The target was a type II toxin-antitoxin system RelE/ParE family toxin from Collinsella, possibly a single domain of it.

Target sequence: MAYNVKILPTAEQEVDDIVDYLLGHGIFTARHFPDKYRSQLQLLQSGVVDYGLSKLPELAVLGYHACLVNSYVMLYYYDNEDVVIAHVFHQSQDYAALVISRNRFELLDDD

Starting antibody Fv, numbered sequentially along each chain: VH: EVQLVESGGGLIQPGGSLRLSCVVSGFDVEDNSISWIRQAPGKGLEWVSVIGLFDTIEYADSVKGRFTISRDSSQNTLYLQMNSLRAEDTAVYYCARGPSRATAWGQGTLVTVSS VL: DIQMTQSPSPLSASVGDRVTITCQASQDISIKLNWYQQKPGKAPKLLIHDASTLQAGVPSRFSGSGSGTDFTFTISSLQPEDIATYYCQQYKGYSVTFGGGTKVEIK

A model of the two together, with the target as the first chain:
Amino acid sequence: MAYNVKILPTAEQEVDDIVDYLLGHGIFTARHFPDKYRSQLQLLQSGVVDYGLSKLPELAVLGYHACLVNSYVMLYYYDNEDVVIAHVFHQSQDYAALVISRNRFELLDDD
Amino acid sequence: EVQLVESGGGLIQPGGSLRLSCVVSGFDVEDNSISWIRQAPGKGLEWVSVIGLFDTIEYADSVKGRFTISRDSSQNTLYLQMNSLRAEDTAVYYCARGPSRATAWGQGTLVTVSS
Amino acid sequence: DIQMTQSPSPLSASVGDRVTITCQASQDISIKLNWYQQKPGKAPKLLIHDASTLQAGVPSRFSGSGSGTDFTFTISSLQPEDIATYYCQQYKGYSVTFGGGTKVEIK
């Protein structure tokens, strides 16, 4: 089953920040992440892969799935026919804490 | 060094069409979120449209169905196709890098819609 | 759409004055608010993002605060080069809207 990919504004901004950071190290460095990001989104859109719930219990209980995009963790969930990309963080960050602090408003939204 | 240069503005009658271009350097147009933002003469800023890395597209309600955002990676160029133009579309049109915060802006191109 | 109301507009002040501009959102936008400066004939420039975070290279006399619906932009000591129109901009959800702008003039 194919999904509609929806990208939350938080994820769009986090992706923009990643690309902006990587551009500071040269345009060649900045191309690797967008390529992998698009590839992962295409795989999720196809519905043939799901990487499963996050291994962090506090994110899994909220329904977040997790996969890698290079050294970044992409957090996503399903809503009917949509796969919703909620966050993208560097894997070394305390992203469970960041999600909980940033999402207190997003989880109360009309999303 | 990041640069955005808009072009394609001009004088057009109501109901007409124009295509704006934004040539980018310092980053790849397909690897960044890029927006169109407009400013009517003597007025404030109005967001028009954005295209994201996975070709996610959003439009302001005022232009939905009339404007189409697109990009061509081979020319590193962002486009705004404007159809069914109205007097209230008269503005300087800027392209800017970023979906939620506009970190780099072009100089703008003027579109005048007048009979 | 989330409406953004800026005040005052216009604003006249003397060099050295503390300048305060407020921006009110029609609904809770958390800290998802940016401030831009636009000098005459120029494109806008991002000064502050996420309510209070200064962009690199922006002088420390500029600051921002607030969350929810009420936001404040401050110039601690107005300089002649700060004559410009200032805009707030929200990015909650998928839509983006700007405030009406505050033109800051030297009296």
């Amino acid at each position: 089953m194919a999904y509609n990919v929806k990208i939350l504004p938080t994820a769009e901004q986090e992706v923009d920040d990643i690309v902006d950071y990587l551009l500071g190290h040269g345009i060649f460095t900045a191309r690797h992440f967008p390529d992998k990001y698009r590839s992962q989104l295409q795989l999720l859109q196809s519905g043939v892969v799901d990487y499963g719930l996050s291994k962090l219990p506090e994110l899994a209980v909220l329904g977040y799935h997790a996969c890698l995009v290079n050294s970044y963790v992409m957090l996503y969930y399903y809503d009917n026919e949509d796969v919703v990309i909620a966050h993208v963080f560097h894997q070394s960050q305390d992203y469970a804490a960041l999600v909980i602090s940033r999402n207190r408003f997003e989880l109360l939204d009309d999303d | 060094e990041v640069q955005l240069v808009e072009s394609g503005g001009g004088l057009i009658q109501p109901g007409g069409s124009l295509r704006l271009s934004c040539v980018v350097s310092g980053f790849d147009v397909e690897d960044n979120s890029i927006s169109w933002i407009r400013q009517a003469p003597g007025k404030g800023l109005e967001w028009v449209s954005v295209i994201g890395l996975f070709d996610t597209i959003e439009y302001a309600d005022s232009v939905k169905g009339r404007f189409t955002i697109s990009r061509d990676s081979s020319q590193n160029t962002l486009y705004l196709q404007m159809n069914s133009l109205r007097a209230e579309d008269t503005a300087v049109y800027y392209c800017a890098r970023g979906p939620s915060r506009a970190t780099a802006w072009g100089q703008g191109t003027l579109v005048t819609v007048s009979s | 759409d989330i409406q953004m109301t800026q005040s005052p507009s216009p604003l006249s002040a003397s060099v050295g004055d503390r300048v305060t501009i407020t921006c009110q959102a029609s609904q809770d936008i958390s800290i998802k608010l940016n401030w831009y400066q636009q000098k005459p004939g120029k494109a806008p420039k991002l000064l502050i993002h996420d309510a209070s975070t200064l962009q690199a290279g922006v002088p420390s006399r500029f600051s921002g605060s607030g969350s929810g619906t009420d936001f404040t932009f401050t110039i601690s000591s107005l300089q002649p080069e700060d004559i410009a129109t200032y805009y707030c901009q929200q990015y909650k959800g998928y839509s983006v809207t700007f405030g009406g702008g505050t033109k800051v003039e030297i009296k």

All structures and binding outcomes here were computed rather than measured.

The first mutant combined VH Ile57Thr with VL Lys92Leu. VH Ile57, in CDR-H2, had no steady contact, while VL Lys92, in CDR-L3, formed a salt bridge with target Asp109. The pair was expected to strengthen the complex and became the parent. The threonine stayed out of contact, the leucine grazed target Gln13 and Asp109, and VL Asp28 settled against target Phe105. The salt bridge was apparently dispensable, though neither swap could be credited alone.

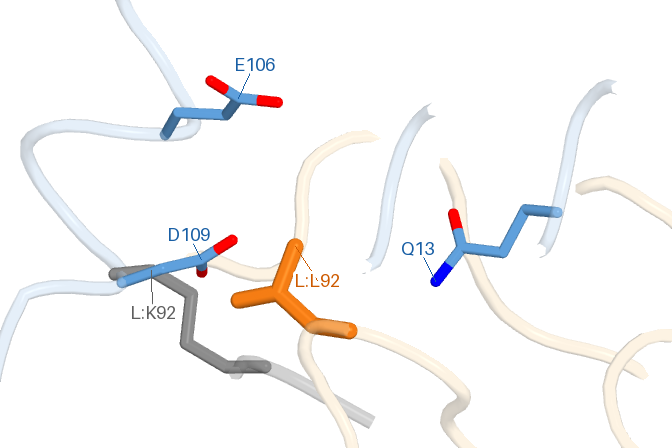
VL Lys92Leu is shown with the old side chain in gray, the new in orange, and target Gln13, Glu106 and Asp109 in blue. These views use one predicted model apiece and draw its polar contacts as dashes; the discussion ignores those that don't recur across predictions.

Next came VH Arg101Ala and VL Asp28Asn. The CDR-H3 arginine had paired with target Asp17, and the CDR-L1 aspartate had rested on target Phe105 and Leu108. This was likely a setback. The alanine made no steady contact and the asparagine only brushed target Asp109, so either lost interaction could have been responsible.

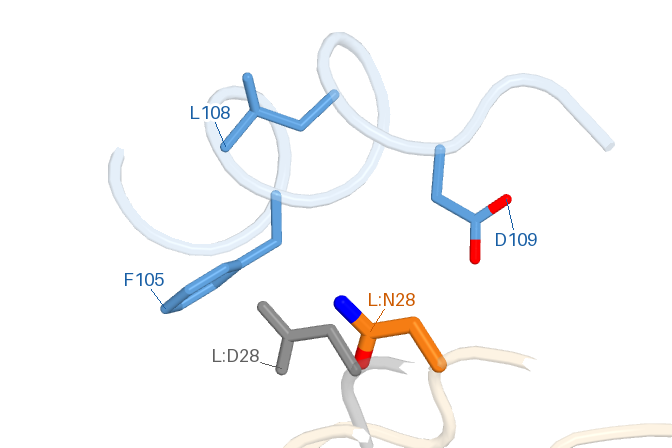
VL Asp28Asn is shown with target Phe105, Leu108 and Asp109.

VH Gly26Ser and VH Ser33Pro both lay in CDR-H1, where the glycine had skimmed target Leu23 and Ile27 and the serine had hydrogen-bonded to target Asp16. In predicted binding, the mutant was neither a gain nor a loss, and the parent stayed. The proline leaned on target Asp16, while VH Arg97 gained a salt bridge to it, perhaps compensating for the missing hydroxyl.

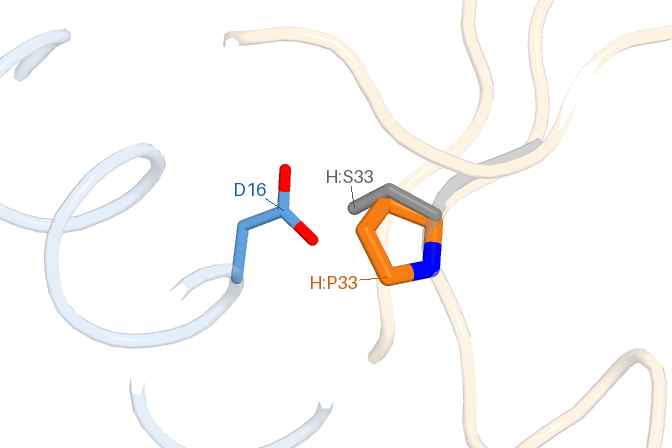
VH Ser33Pro is shown with target Asp16.

VH Arg97Tyr replaced the CDR-H3 partner of target Asp20, and VL Gln27Leu changed a residue that just reached target Asp109. Binding probably deteriorated sharply. No reliable pose emerged, so there were no new contacts to read, but the lost charge pair seemed the likelier cause.

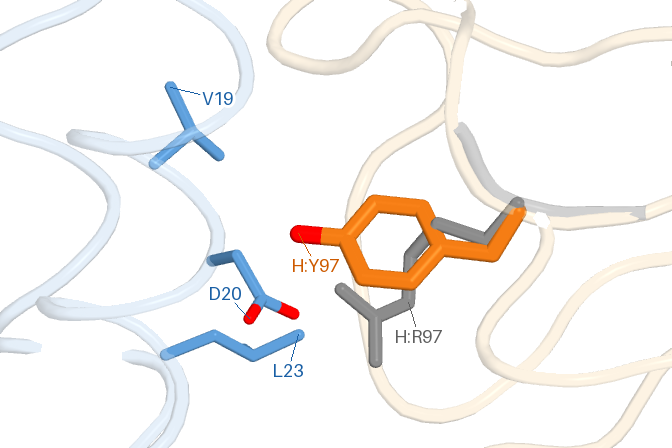
VH Arg97Tyr, laid onto the parent's pose, is shown with target Val19, Asp20 and Leu23.

VH Arg97Trp came with VH Asp31Tyr. Besides the arginine's salt bridge, this removed an aspartate that touched target Pro34 and paired with Arg38, but sat near the like charge of Asp35. The changes seemed to hurt badly in the model. The tyrosine lay against target Arg31, Pro34 and Asp35, hydrogen-bonding to the last, but the tryptophan hardly reached target Asp20. Again, an aromatic ring looked a poor substitute for a positive charge.

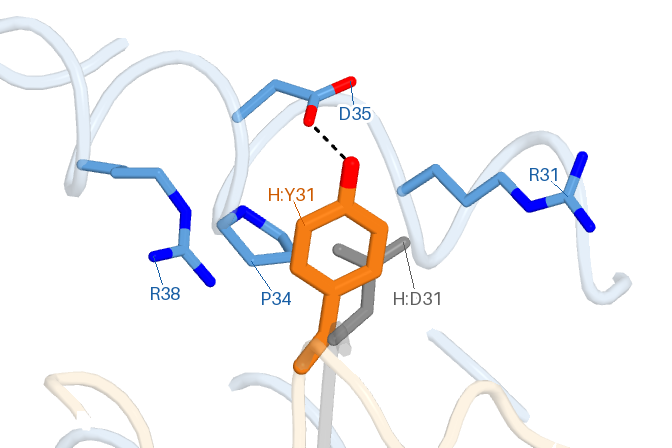
VH Asp31Tyr is shown with target Arg31, Pro34, Asp35 and Arg38.

VH Phe54Ser was paired with VL Lys32Phe. The CDR-H2 phenylalanine had nestled among target Val5, Arg38, Leu41 and Gln42, and the lysine had hydrogen-bonded to target Gln13. Predicted binding got much worse. The serine made only glancing contacts, the new VL ring met target Thr10, and the pose shifted. Serine was probably too small and polar for the greasy patch between the target's strand and helix.

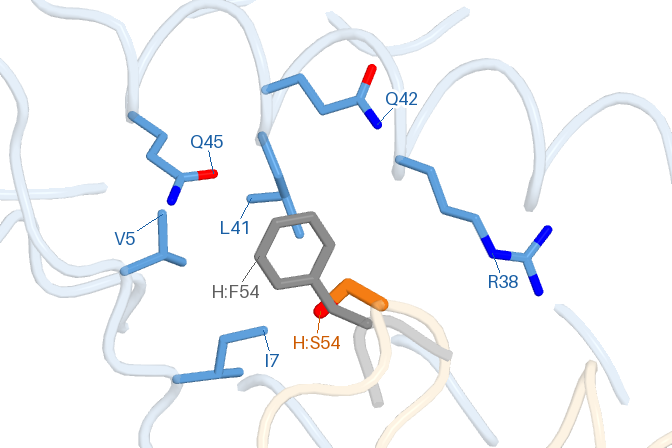
VH Phe54Ser is shown with target Val5, Ile7, Arg38, Leu41, Gln42 and Gln45.

In VH Thr103Ala with VL Asp28Glu, the threonine had lightly touched target Asp20, and the aspartate had lain on target Phe105 and Leu108. The pair was expected to weaken the complex. The alanine lost steady contact and the glutamate only skimmed target Phe105. Since glutamate kept the charge and asparagine had kept the size, VL 28 may have needed both, although neither was tested alone.

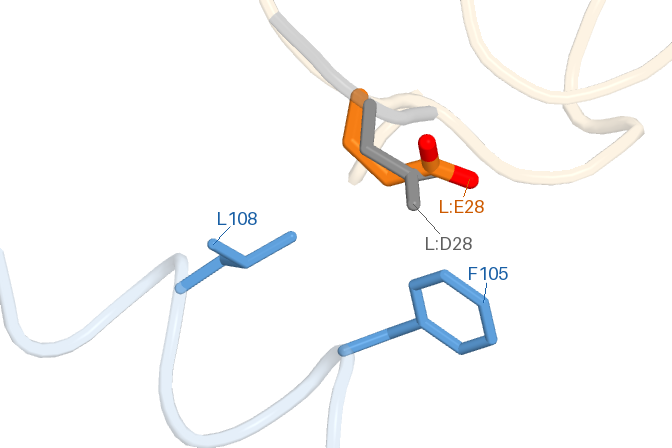
VL Asp28Glu is shown with target Phe105 and Leu108.

VH Gly52Tyr and VH Thr103Arg enlarged a CDR-H2 glycine with no steady contact and that same CDR-H3 threonine beside target Asp20. This was likely an improvement, and it became the parent. The tyrosine lay against target Glu12, and the arginine formed salt bridges with target Asp16, Asp17 and Asp20. A long, positive side chain suited that acidic helix face, and the additions apparently outweighed lost contacts with target Ile7 and Val15 and the hydrogen bond from VH Ser33.

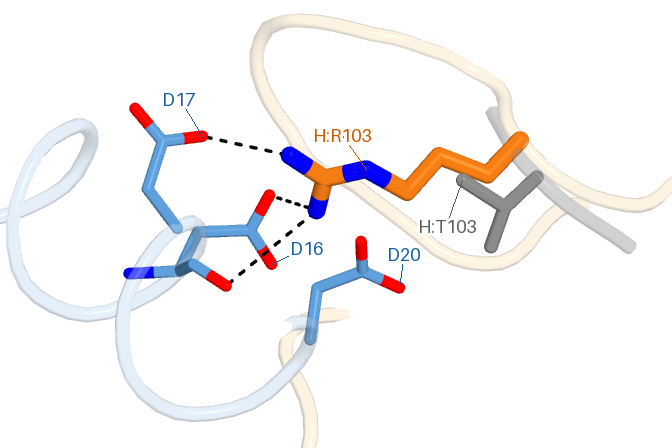
VH Thr103Arg is shown with target Asp16, Asp17 and Asp20.

VH Arg103Thr then withdrew that arginine from the aspartates, while VL Leu92Gly removed light contacts with target Pro9, Gln13, Phe105 and Leu108. In modelled binding, this was a step backward. The threonine had no steady partner, the glycine grazed target Thr10, and the pose moved, breaking the salt bridge from VH Asp28 to target Arg31. That fitted an anchoring role for the arginine, though the glycine could have contributed.

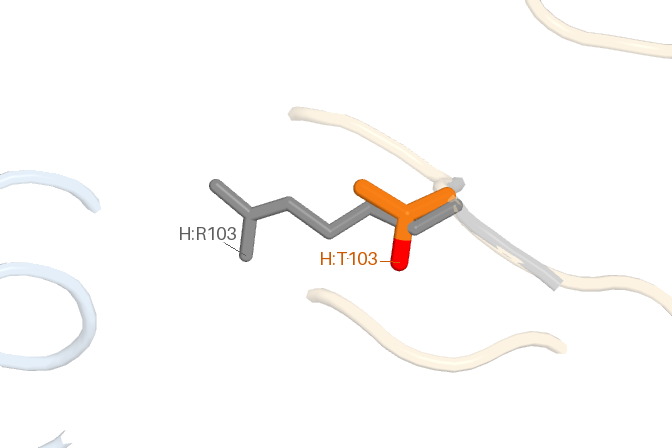
VH Arg103Thr is shown with the parent laid onto the new pose and no target residue close enough to draw.

VH Asp31Asn neutralized the residue that touched target Pro34 and sat between Asp35 and Arg38, and VH Thr56Ser trimmed one that brushed target Glu12. Binding probably improved, and both swaps were carried forward. The asparagine kept target Pro34 and hydrogen-bonded to Arg38, plausibly holding that partner without repelling Asp35. The serine's contact remained slight. Elsewhere, VH Ser100 and VH Arg101 engaged target Gln13, and VL Lys32 switched its hydrogen bond to target Thr10.

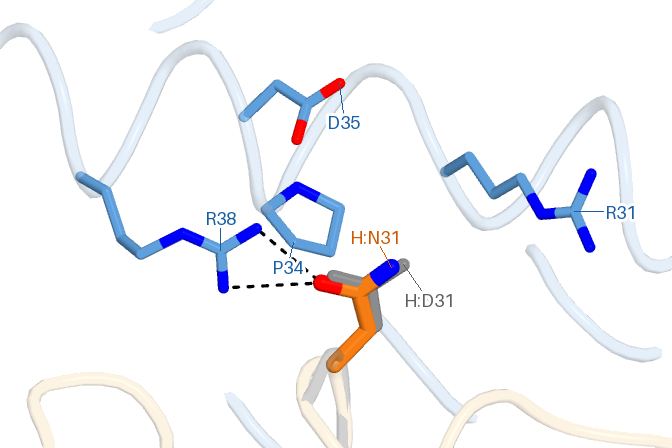
VH Asp31Asn is shown with target Arg31, Pro34, Asp35 and Arg38.

VH Asn31Ile and VH Arg103Asp altered both that hydrogen-bonding residue and the arginine on the acidic helix. The changes seemed to hurt severely in the prediction. The isoleucine found target Val19, Arg31 and Pro34 but lost Arg38. The aspartate faced the like charge of target Asp20, and VH Arg97 lost its salt bridge too, making charge reversal the most plausible cause.

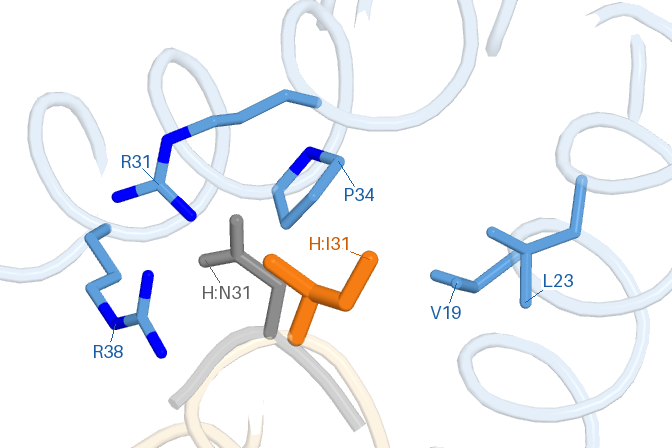
VH Asn31Ile is shown with target Val19, Leu23, Arg31, Pro34 and Arg38.

VH Leu53Tyr and VH Ser100Asp replaced a leucine seated on target Pro34 and Tyr37 and a serine hydrogen-bonded to target Gln13. Computed binding got worse, so the parent stayed. The tyrosine made only loose contacts, perhaps fitting poorly in the leucine's place. The aspartate touched target Gln13 without the hydrogen bond and brought negative charge close to Asp16.

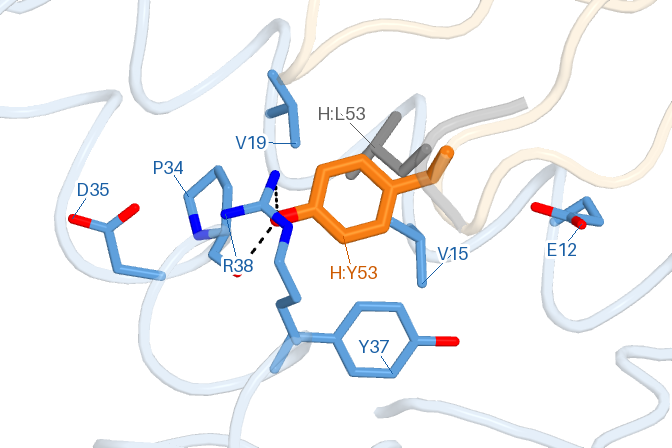
VH Leu53Tyr is shown with target Glu12, Val15, Val19, Pro34, Asp35, Tyr37 and Arg38.

VH Tyr52Trp and VH Ser56Ile enlarged the CDR-H2 residues that respectively leaned on and grazed target Glu12. They were expected to weaken the complex greatly. Both new side chains met target Glu12, and the tryptophan reached Gln13, but the pose shifted. VH Leu53 left target Pro34 and Tyr37, and VH Phe54 left target Val5, suggesting that the bulk had pried the loop from its hydrophobic seat.

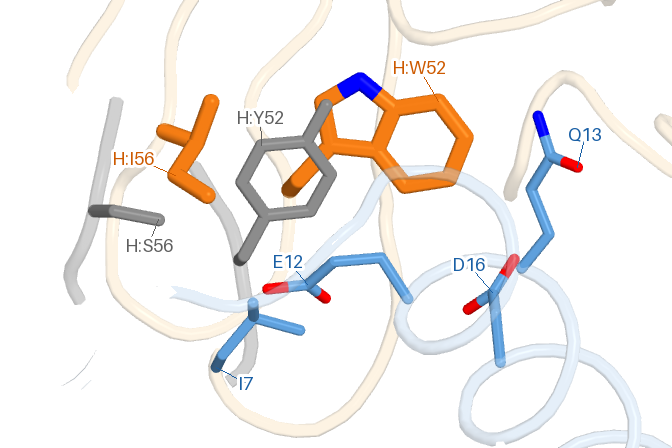
VH Tyr52Trp and VH Ser56Ile are shown with target Ile7, Glu12, Gln13 and Asp16.

VH Phe27Ile came with VL Tyr94Val. The phenylalanine had touched target Leu23, while the CDR-L3 tyrosine had covered target Leu8 and Pro9 and hydrogen-bonded to the Ile7 backbone. This was likely a setback. The isoleucine kept its contact, but the valine held only target Pro9, so the tyrosine's reach and hydroxyl were probably the greater loss.

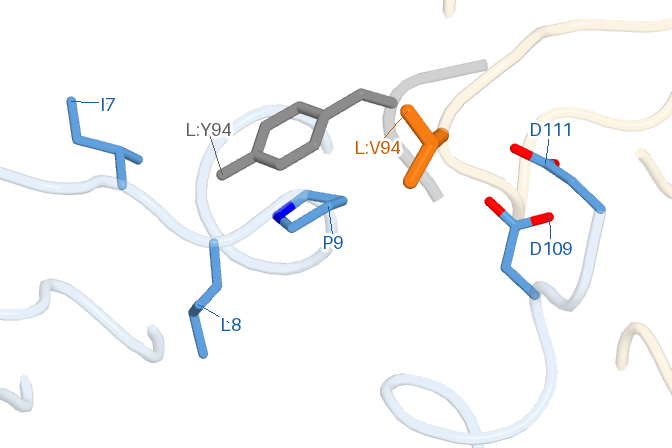
VL Tyr94Val is shown with target Ile7, Leu8, Pro9, Asp109 and Asp111.

VH Arg97Ile and VL Tyr94Lys replaced the partner of target Asp20 and the tyrosine spanning target Ile7 to Pro9. In predicted binding, this was a step back from the parent. The isoleucine just brushed target Asp20 and Leu23, and the lysine, like valine, retained only target Pro9. Length alone evidently did not replace the tyrosine, though the missing salt bridge could also have explained the decline.

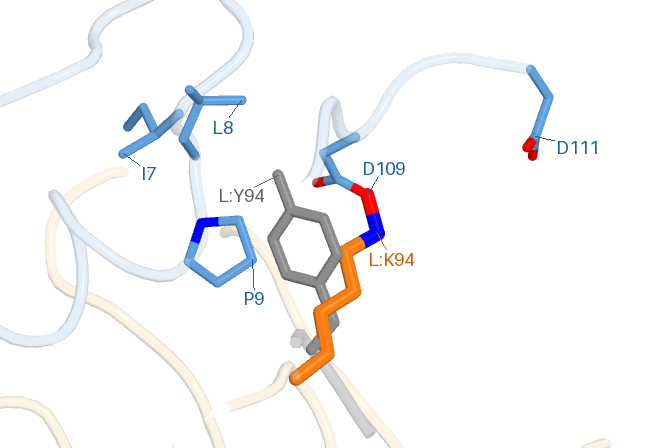
VL Tyr94Lys is shown with target Ile7, Leu8, Pro9, Asp109 and Asp111.

VH Tyr52Lys and VL Ser30Gly changed residues resting on target Glu12 and Phe105, respectively. Binding probably deteriorated. The lysine gained a salt bridge to target Glu12, but the glycine scarcely reached target Phe105, and CDR-H3 lost contacts with target Gln13 and a salt bridge to Asp16. The new charge pair apparently did not repay those losses.

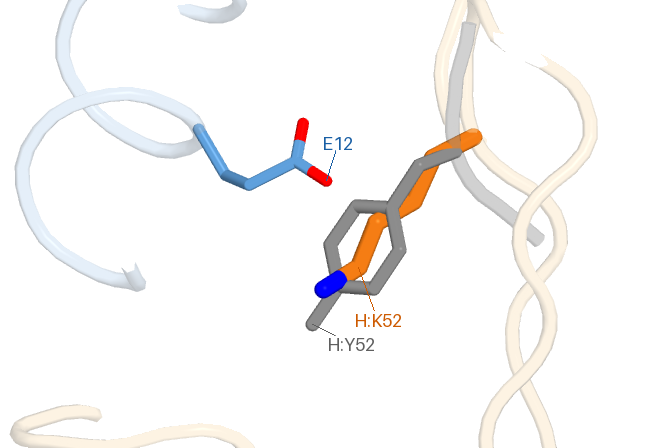
VH Tyr52Lys is shown with target Glu12.

The best design overall carried VH Asp31Asn, Gly52Tyr, Thr56Ser, Ile57Thr and Thr103Arg, together with VL Lys92Leu. It was predicted to bind far better than the start, with a confidently modelled interface.

Final sequence: VH: EVQLVESGGGLIQPGGSLRLSCVVSGFDVENNSISWIRQAPGKGLEWVSVIYLFDSTEYADSVKGRFTISRDSSQNTLYLQMNSLRAEDTAVYYCARGPSRARAWGQGTLVTVSS VL: DIQMTQSPSPLSASVGDRVTITCQASQDISIKLNWYQQKPGKAPKLLIHDASTLQAGVPSRFSGSGSGTDFTFTISSLQPEDIATYYCQQYLGYSVTFGGGTKVEIK

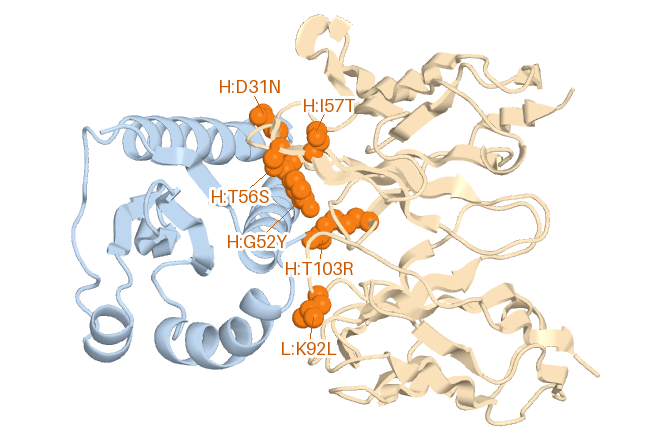
The final complex is shown with the target in pale blue, the binder in pale orange, and side chains that differ from the start as orange spheres.

Because the swaps came in pairs, the lessons for single positions remained inferences. Above all, the predictions favored arginines at VH 97, 101 and 103, facing target Asp16, Asp17 and Asp20. They also favored a hydrophobic CDR-H2 tip, with VH Leu53 on target Pro34 and Tyr37, VH Phe54 among target Val5, Ile7, Arg38, Leu41 and Gln42, and VH Tyr52 against target Glu12. Neutral, polar residues suited VH 31 beside target Asp35 and Arg38, and VH 100 beside target Gln13. On the light chain, the models preferred VL Tyr94 along target Ile7 to Pro9, with VL Asp28, Ser30 and Leu92 around target Phase105's side chain, that is, Phe105. They disfavored negative charge near the acidic helix, uncharged replacements for its arginine partners, extra bulk at VH 52, 53 and 56 beyond the final residues, and small side chains at VH 54 or VL 94.